# Substitutions in a minibinder against a Chloroflexota lipocalin-like protein

Target, from a lipocalin-like domain-containing protein of Chloroflexota: MKRFYMVLVLTAALLVSACGQKESPIIYPTPELTNDWTVSMTQTGGIMGLQRTIEVNADGSYTVTDSRSGDVVTGTLAADEIGELKGLVTSIKFVAPELQTNCADCFLYDINIQSSGRKLIIQADDVTLPDSGVEALVSFLRGKIEAAMQ

Starting minibinder, 72 residues: GLFDPYVEEDEHGNPELIVDVSKDATQSEVEAYLKSEEFAEAKARAREEYGDFSVYLSFPIRPGFRLMQRIQ

Predicted complex (target, then binder):
Amino acid sequence: MKRFYMVLVLTAALLVSACGQKESPIIYPTPELTNDWTVSMTQTGGIMGLQRTIEVNADGSYTVTDSRSGDVVTGTLAADEIGELKGLVTSIKFVAPELQTNCADCFLYDINIQSSGRKLIIQADDVTLPDSGVEALVSFLRGKIEAAMQ
Amino acid sequence: GLFDPYVEEDEHGNPELIVDVSKDATQSEVEAYLKSEEFAEAKARAREEYGDFSVYLSFPIRPGFRLMQRIQ
């Protein structure tokens, strides 16, 4: 009789322990780009104090804005470029970036990825970019900005 | 406190009410805050100044990364 009681108490304690470990798991999944989504990046700084933004929509349409000039350039990604962009987003690694540096001539990159009521906001600069987990994504988006601003 | 409400513009200039959630907050504390007068007053003040807006919880996942979840 005491042996069965002790087994029951141990079993109950294990169940309570499992329930008592109610730490909200912080799940940081990259947003899935399956429906209505946007990916945007703002590039600021450099010697000239630029501010340029690209926003890509789910249908592959994109807009590049240069706030200094007021220029607005639109374009459309090819289907393989949409696939590449989605792959770059899903491959983001949540690595611990180094502290942002105090670099007067660096560009800063503010990335905003939105899907299904979730946003992932990422900040990097030219110094942190190699270790940021978003270098390939920034390179892709920056390439589109540069092509638009030729 | 565990919750810091503020208004920030999105990438299009639209106002968003953002609640920064402390890493120390529990799920039940978040749920209680969302029902609190404190949060209701924050929304009312933001509405008075900015009109309509979306509401997000913002979770710091690590330096340089924020996850935001729309709740309204």

The site centres on an exposed strand edge. Binder residues 64 to 70 pair, backbone to backbone, with target Gly117, Lys119, Ile121 and Gln123. Binder Glu16 forms a salt bridge with target Lys119, binder Ile61 and Phe65 rest on target Phe94, and the binder loop carrying Glu11 and His12 reaches toward target Glu55.

All structures and outcomes here are computed, and none comes from an experiment. Each mutant is compared with the parent sequence, the best design up to that point. Substitutions are always in the binder.

## 1. Asp10 to Glu, Met68 to Glu

With Asp10 to Glu and Met68 to Glu, the binder is predicted to underperform the parent sequence and is set aside. Glu68, on the pairing strand, keeps methionine's contacts and adds a salt bridge to target Lys119. However, position 10 loses its faint contact with that lysine, the pose shifts, and binder Glu11 loses its hydrogen bond to target Gln114. These losses may outweigh the new charge pair.

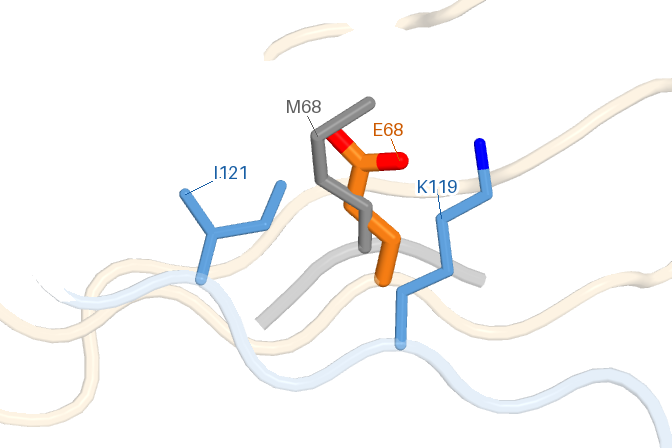
Met68 to Glu beside target Lys119 and Ile121, with the old side chain gray, the new one orange and target residues blue. Each close-up shows one of several predicted models, with close polar atoms joined by dashes; some don't hold up in repeat predictions, and the text doesn't count them.

## 2. Arg62 to Phe, Gly64 to Ser

On trying Arg62 to Phe and Gly64 to Ser, modelled binding holds steady, so the parent stays. Phe62 covers target Phe94, Val95 and Ala96 as arginine does, but cannot hydrogen-bond to the backbone of target Lys93. Ser64 preserves the main-chain bond to target Gln123, which needs no particular side chain.

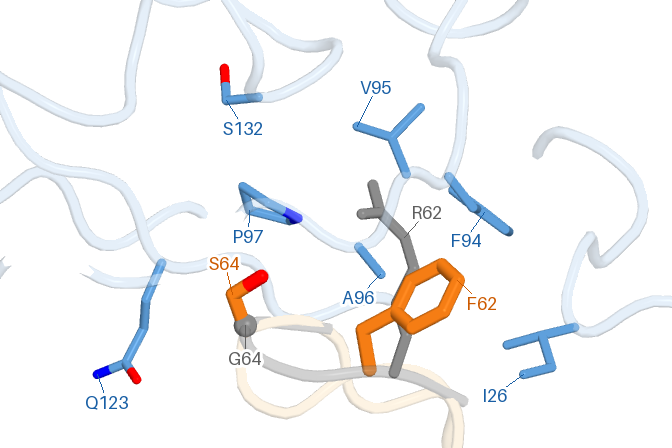
Arg62 to Phe and Gly64 to Ser near target Phe94, Val95, Ala96 and Gln123.

## 3. Glu11 to Leu

The Glu11 to Leu mutant is set against the parent sequence, and its predicted binding is superior. Glu11 hydrogen-bonds to target Asn112 and Gln114, but holds a negative charge close to target Glu55. Leucine gives up those bonds and lies against target Thr53. The pose adjusts, bringing binder Arg66 onto target Ile121. Relief of repulsion and new packing probably more than repay the lost bonds. This mutant becomes the parent.

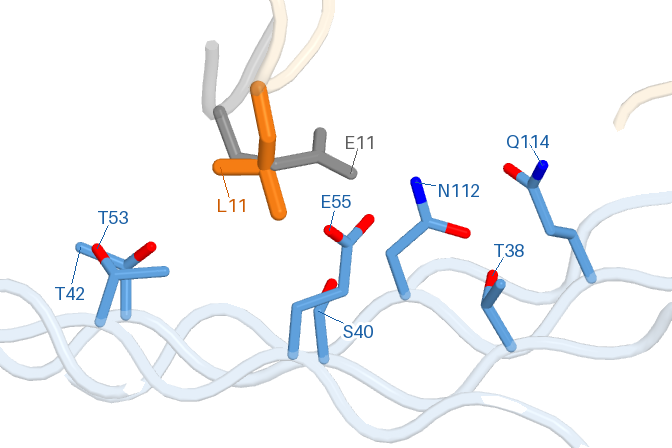
Glu11 to Leu among target Thr53, Glu55, Asn112 and Gln114.

## 4. Tyr56 to Trp, Phe65 to Val

Benchmarked against the parent sequence, the mutant with Tyr56 to Trp and Phe65 to Val ranks higher for predicted binding. On the binder's third strand, tyrosine contacts only target Lys119, whereas the larger indole spans Gly117, Arg118 and Lys119. Val65, well suited to a strand, still reaches target Phe94 and Ile122. Either substitution could contribute, and both are carried forward.

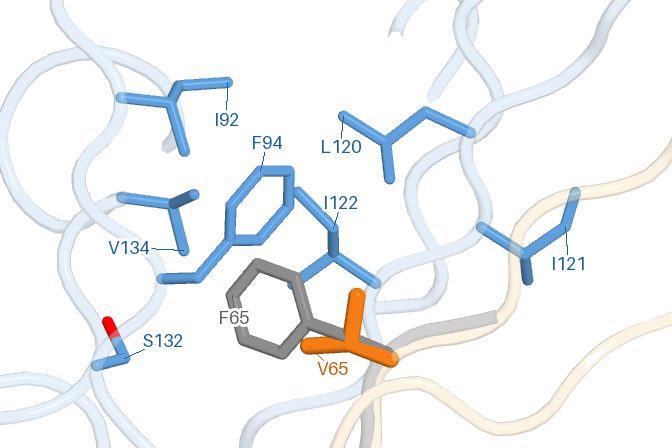
Phe65 to Val near target Phe94 and Ile122.

## 5. Lys23 to Arg, Met68 to Gln

Assessed with Lys23 to Arg and Met68 to Gln, the binder is expected to perform like the parent sequence, which is retained. Loop position 23 has no lasting target contact with either residue. Gln68 packs against target Lys119 and Ile121 as methionine does, and its extra hydrogen bond to Lys119 brings no evident gain here.

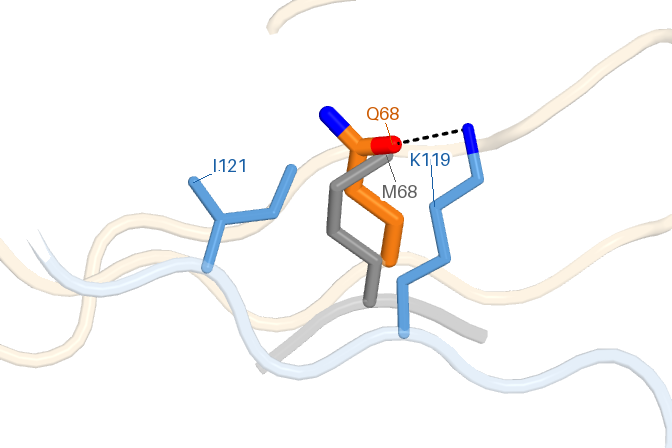
Met68 to Gln beside target Lys119 and Ile121.

## 6. Ile61 to Leu

With Ile61 to Leu, computed binding is unchanged, and isoleucine stays. In the current parent this strand residue makes no consistent target contact, and leucine only grazes target Leu120, so there seems little to gain or lose.

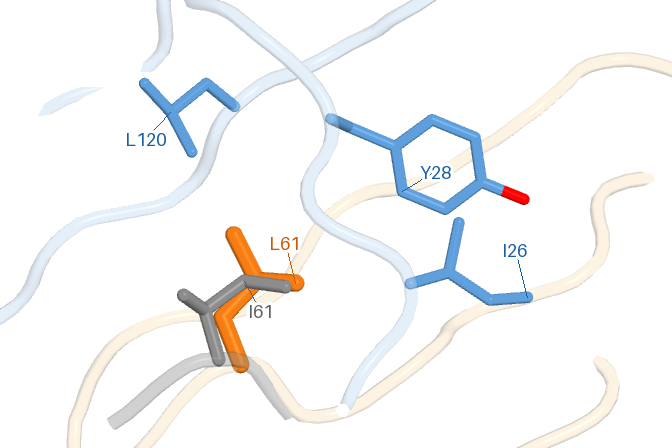
Ile61 to Leu near target Ile26, Tyr28 and Leu120.

## 7. His12 to Leu, Phe59 to Asn

Set against the parent sequence, the mutant with His12 to Leu and Phe59 to Asn proves inferior in predicted binding and is dropped. Leu12 cannot make histidine's hydrogen bond to target Glu55. Asn59 stays against target Tyr28 and adds bonds to the backbone of Ile26 and Tyr28. In the shifted pose, binder Gln27, Val30 and Leu57 also settle onto that target loop. Losing the partner for Glu55 is a plausible cost, though it is not isolated.

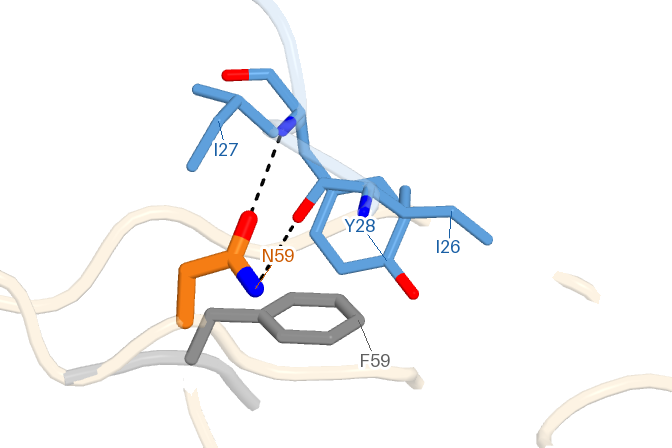
Phe59 to Asn beside target Ile26 and Tyr28.

## 8. Trp56 to Gln

The Trp56 to Gln mutant ranks below the parent sequence for predicted binding, so tryptophan stays. The indole's coverage of target Gly117, Arg118 and Lys119 shrinks to a glancing contact with Lys119. New hydrogen bonds between binder Ser28 and target Glu23 do not compensate. This single substitution suggests that a broad side chain at 56 matters.

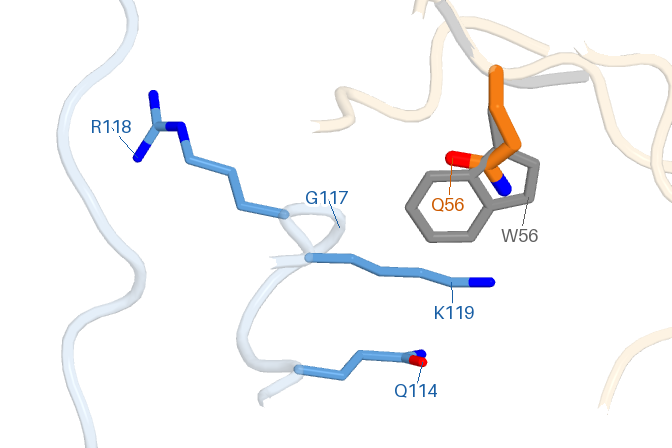
Trp56 to Gln beside target Gly117, Arg118 and Lys119.

## 9. Leu34 to Ile, Leu67 to Met

With Leu34 to Ile and Leu67 to Met, the modelled binder performs like the parent sequence, and neither is adopted. Helix position 34 stays clear of the target. On the pairing strand, Met67 keeps leucine's contact with target Leu120 but loses Tyr28 and Thr30, apparently at little cost.

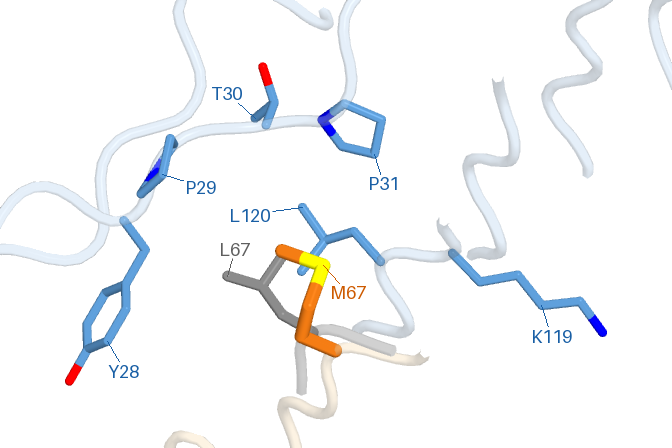
Leu67 to Met near target Tyr28, Thr30 and Leu120.

## 10. Lys35 to Leu, Ile71 to Val

Trying Lys35 to Leu and Ile71 to Val leaves predicted binding level, and the parent stands. Neither the helix position 35 nor the strand position 71 engages the target consistently, before or after.

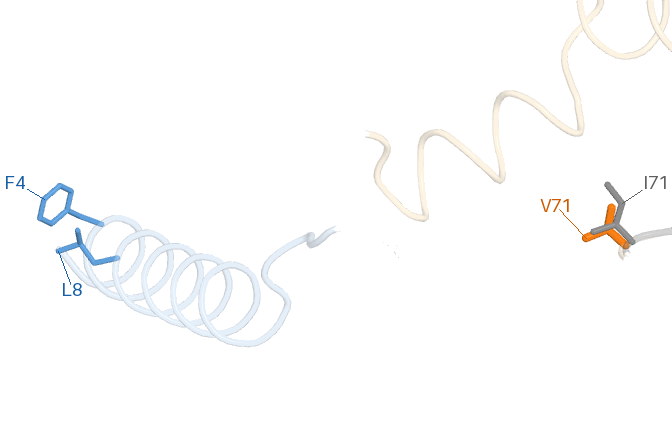
Ile71 to Val, with target Phe4 and Leu8.

## 11. Arg62 to Lys, Met68 to Lys

Compared with the parent sequence, the mutant with Arg62 to Lys and Met68 to Lys is inferior in computed binding and is discarded. Lys62 stays on target Phe94 and gains hydrogen bonds to the backbone of Phe94 and Val95. Lys68 keeps methionine's contacts. No lost contact explains the decline, although a positive charge beside target Lys119 may be unfavorable.

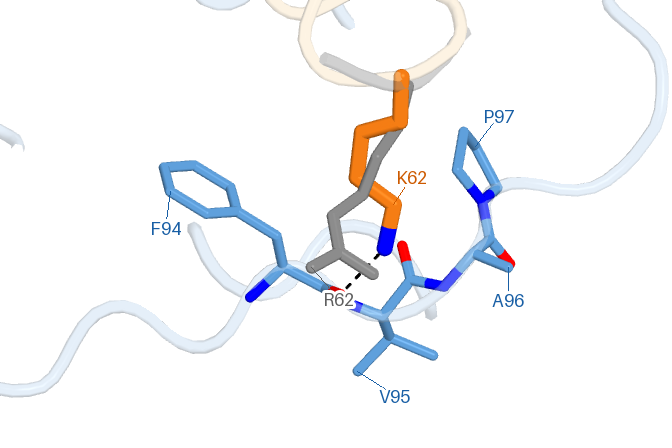
Arg62 to Lys near target Phe94 and Val95.

## 12. Arg66 to Tyr, Met68 to Asp

Benchmarked against the parent sequence, the mutant with Arg66 to Tyr and Met68 to Asp ranks equally for predicted binding and is not kept. Both positions retain their backbone pairing as the pose shifts. Tyr66 extends its packing from target Ile121 to Gln123. The short Asp68 forms a salt bridge with target Lys119 but no longer reaches Ile121. Gains and losses may cancel.

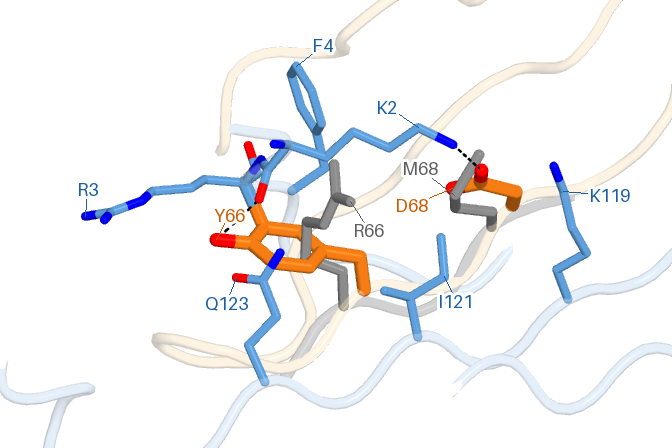
Arg66 to Tyr and Met68 to Asp along target Lys119, Ile121 and Gln123.

## 13. Leu67 to Ile

With Leu67 to Ile, the binder is predicted to match the parent sequence, so leucine remains. Isoleucine trades packing against target Tyr28, Thr30 and Leu120 for slight contact with Lys119 and Leu120. As with methionine, the position seems to tolerate looser packing.

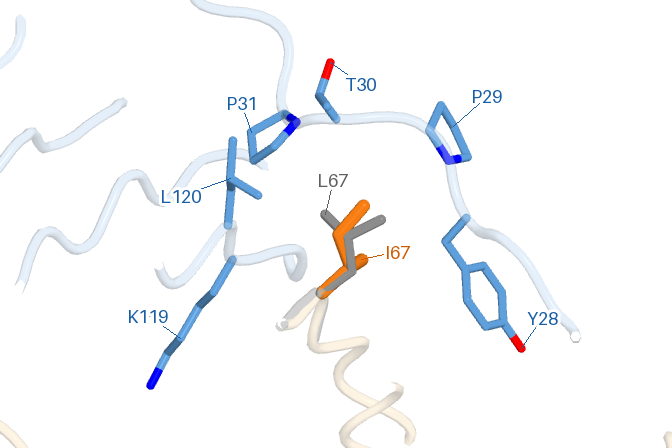
Leu67 to Ile near target Tyr28, Thr30, Lys119 and Leu120.

## 14. Ile71 to Leu

On trying Ile71 to Leu, modelled binding holds steady, and the parent is unchanged. The residue lies just past the paired stretch, and neither isomer finds a stable partner on the target.

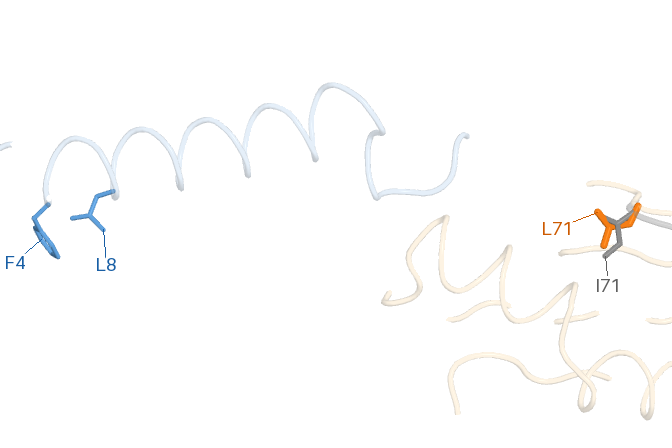
Ile71 to Leu, with target Phe4 and Leu8.

## 15. Phe59 to Tyr, Gly64 to Met

The mutant with Phe59 to Tyr and Gly64 to Met is indistinguishable from the parent sequence in predicted binding and is not adopted. Tyr59 rests on target Tyr28 as phenylalanine does. Met64 keeps the backbone bond to target Gln123 and adds packing there, without evident benefit.

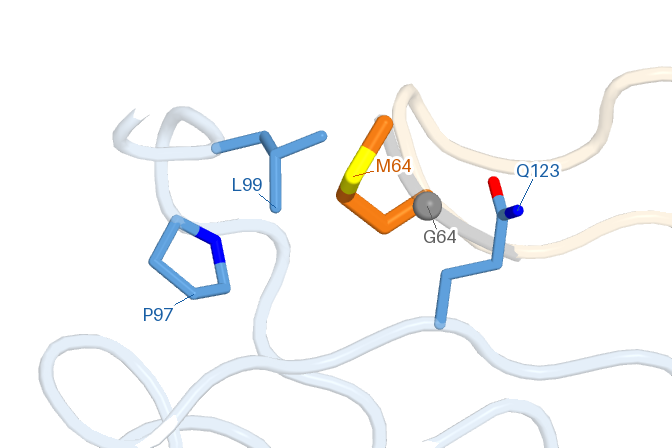
Gly64 to Met near target Pro97, Leu99 and Gln123.

## 16. Glu16 to Gln, Gln69 to Leu

Against the parent sequence, the mutant with Glu16 to Gln and Gln69 to Leu ranks far lower for predicted binding and is dropped. Neutral Gln16, on the second strand, loses the salt bridge to target Lys119. Leu69 rests against target Arg118 but cannot reproduce glutamine's hydrogen bonds to that residue and to the Gly117 backbone. The pose also moves. These polar links probably anchor this end of the pairing, though their separate shares are unknown.

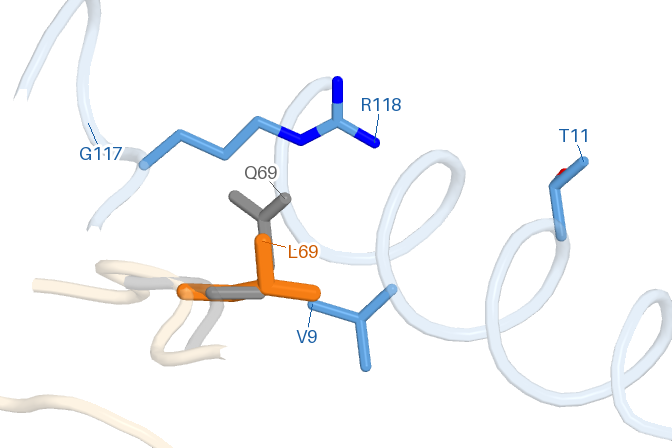
Gln69 to Leu beside target Gly117 and Arg118.

## 17. Glu31 to Leu, Met68 to Phe

Assessed with Glu31 to Leu and Met68 to Phe, the binder underperforms the parent sequence in the prediction, and neither is kept. Leu31, on the helix, gains only a faint contact with target Leu8. Phe68 keeps the backbone pairing and the packing on target Lys119 and Ile121. The contacts offer no clear explanation.

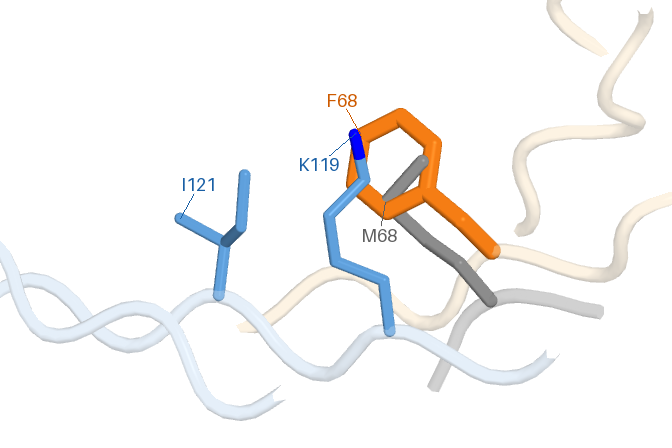
Met68 to Phe beside target Lys119 and Ile121.

## 18. Glu31 to Met, Phe59 to Gln

With Glu31 to Met and Phe59 to Gln, computed binding stays level, and the parent is retained. Position 31 remains off the target. Gln59 keeps the contact with target Tyr28 and bonds to the backbone of Ile26 and Tyr28, while binder Leu57 also meets Tyr28. Asn59 makes the same contacts in mutant 7, which points tentatively to His12 to Leu as the cause of that decline.

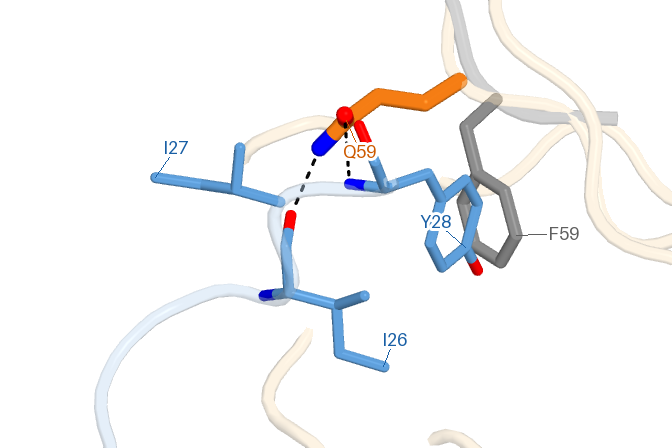
Phe59 to Gln beside target Ile26 and Tyr28.

## 19. Arg62 to Ala, Met68 to Gln

Set against the parent sequence, the mutant with Arg62 to Ala and Met68 to Gln is superior in predicted binding, and both substitutions are kept. Ala62 still contacts target Phe94, Gln68 adds its hydrogen bond to target Lys119, and the pose shifts. Gln68 brings no gain in mutant 5, so trimming Arg62 may allow a better fit, alone or together with glutamine. Ala62 is never tested by itself.

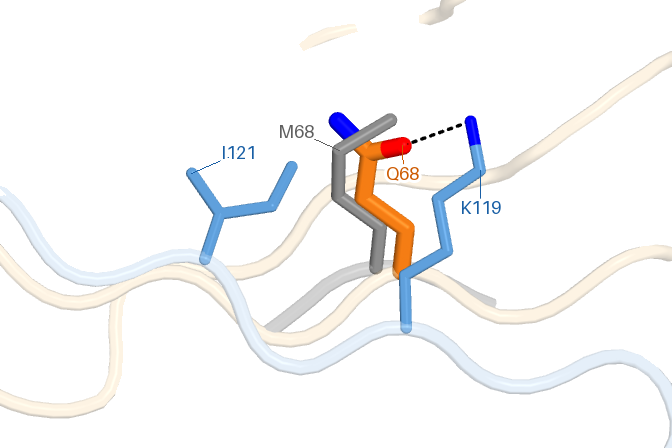
Met68 to Gln next to target Lys119 and Ile121.

## The resulting design

Mutant 19 is the best overall, carrying Leu11, Trp56, Ala62, Val65 and Gln68. Its interface is modelled with confidence, and its predicted binding is far better than that of the starting design.

Final sequence: GLFDPYVEEDLHGNPELIVDVSKDATQSEVEAYLKSEEFAEAKARAREEYGDFSVWLSFPIAPGVRLQQRIQ

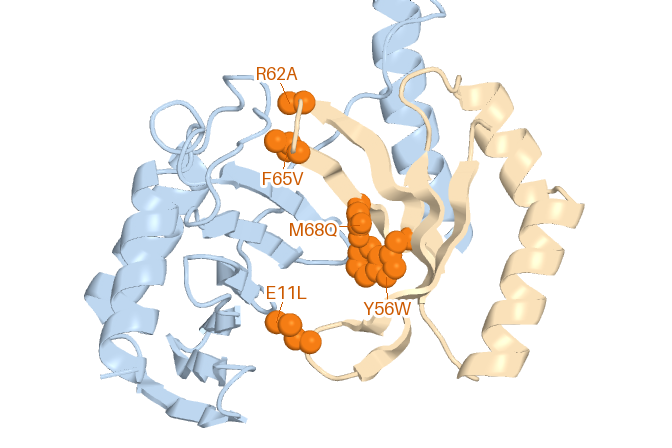
The final complex, with the target pale blue, the binder pale orange and side chains that differ from the start as orange spheres.

## What this target wants

The predictions favor a binder whose residues 64, 66, 68 and 70 pair through their backbones with target Gln123, Ile121, Lys119 and Gly117. Around target residues 117 to 119, they favor a broad aromatic at binder position 56, an acid at 16 and a hydrogen-bonding amide at 69. Replacing the last two together gives the largest predicted loss.

At 68, methionine or glutamine fits beside target Lys119 and Ile121. Mutants carrying Lys, Phe or Glu there fare worse and the one with Asp draws level, though each has a second substitution. An added salt bridge is therefore no guarantee of improvement.

Near target Thr53 and Glu55, the predictions favor leucine over an acid at binder position 11, and probably a hydrogen-bond donor such as histidine at 12. Small nonpolar side chains suffice at 62 and 65, against target Phe94 and Ile122. Positions 59, 61, 64 and 67 tolerate some variety, while the substitutions tried away from the interface offer no predicted gain.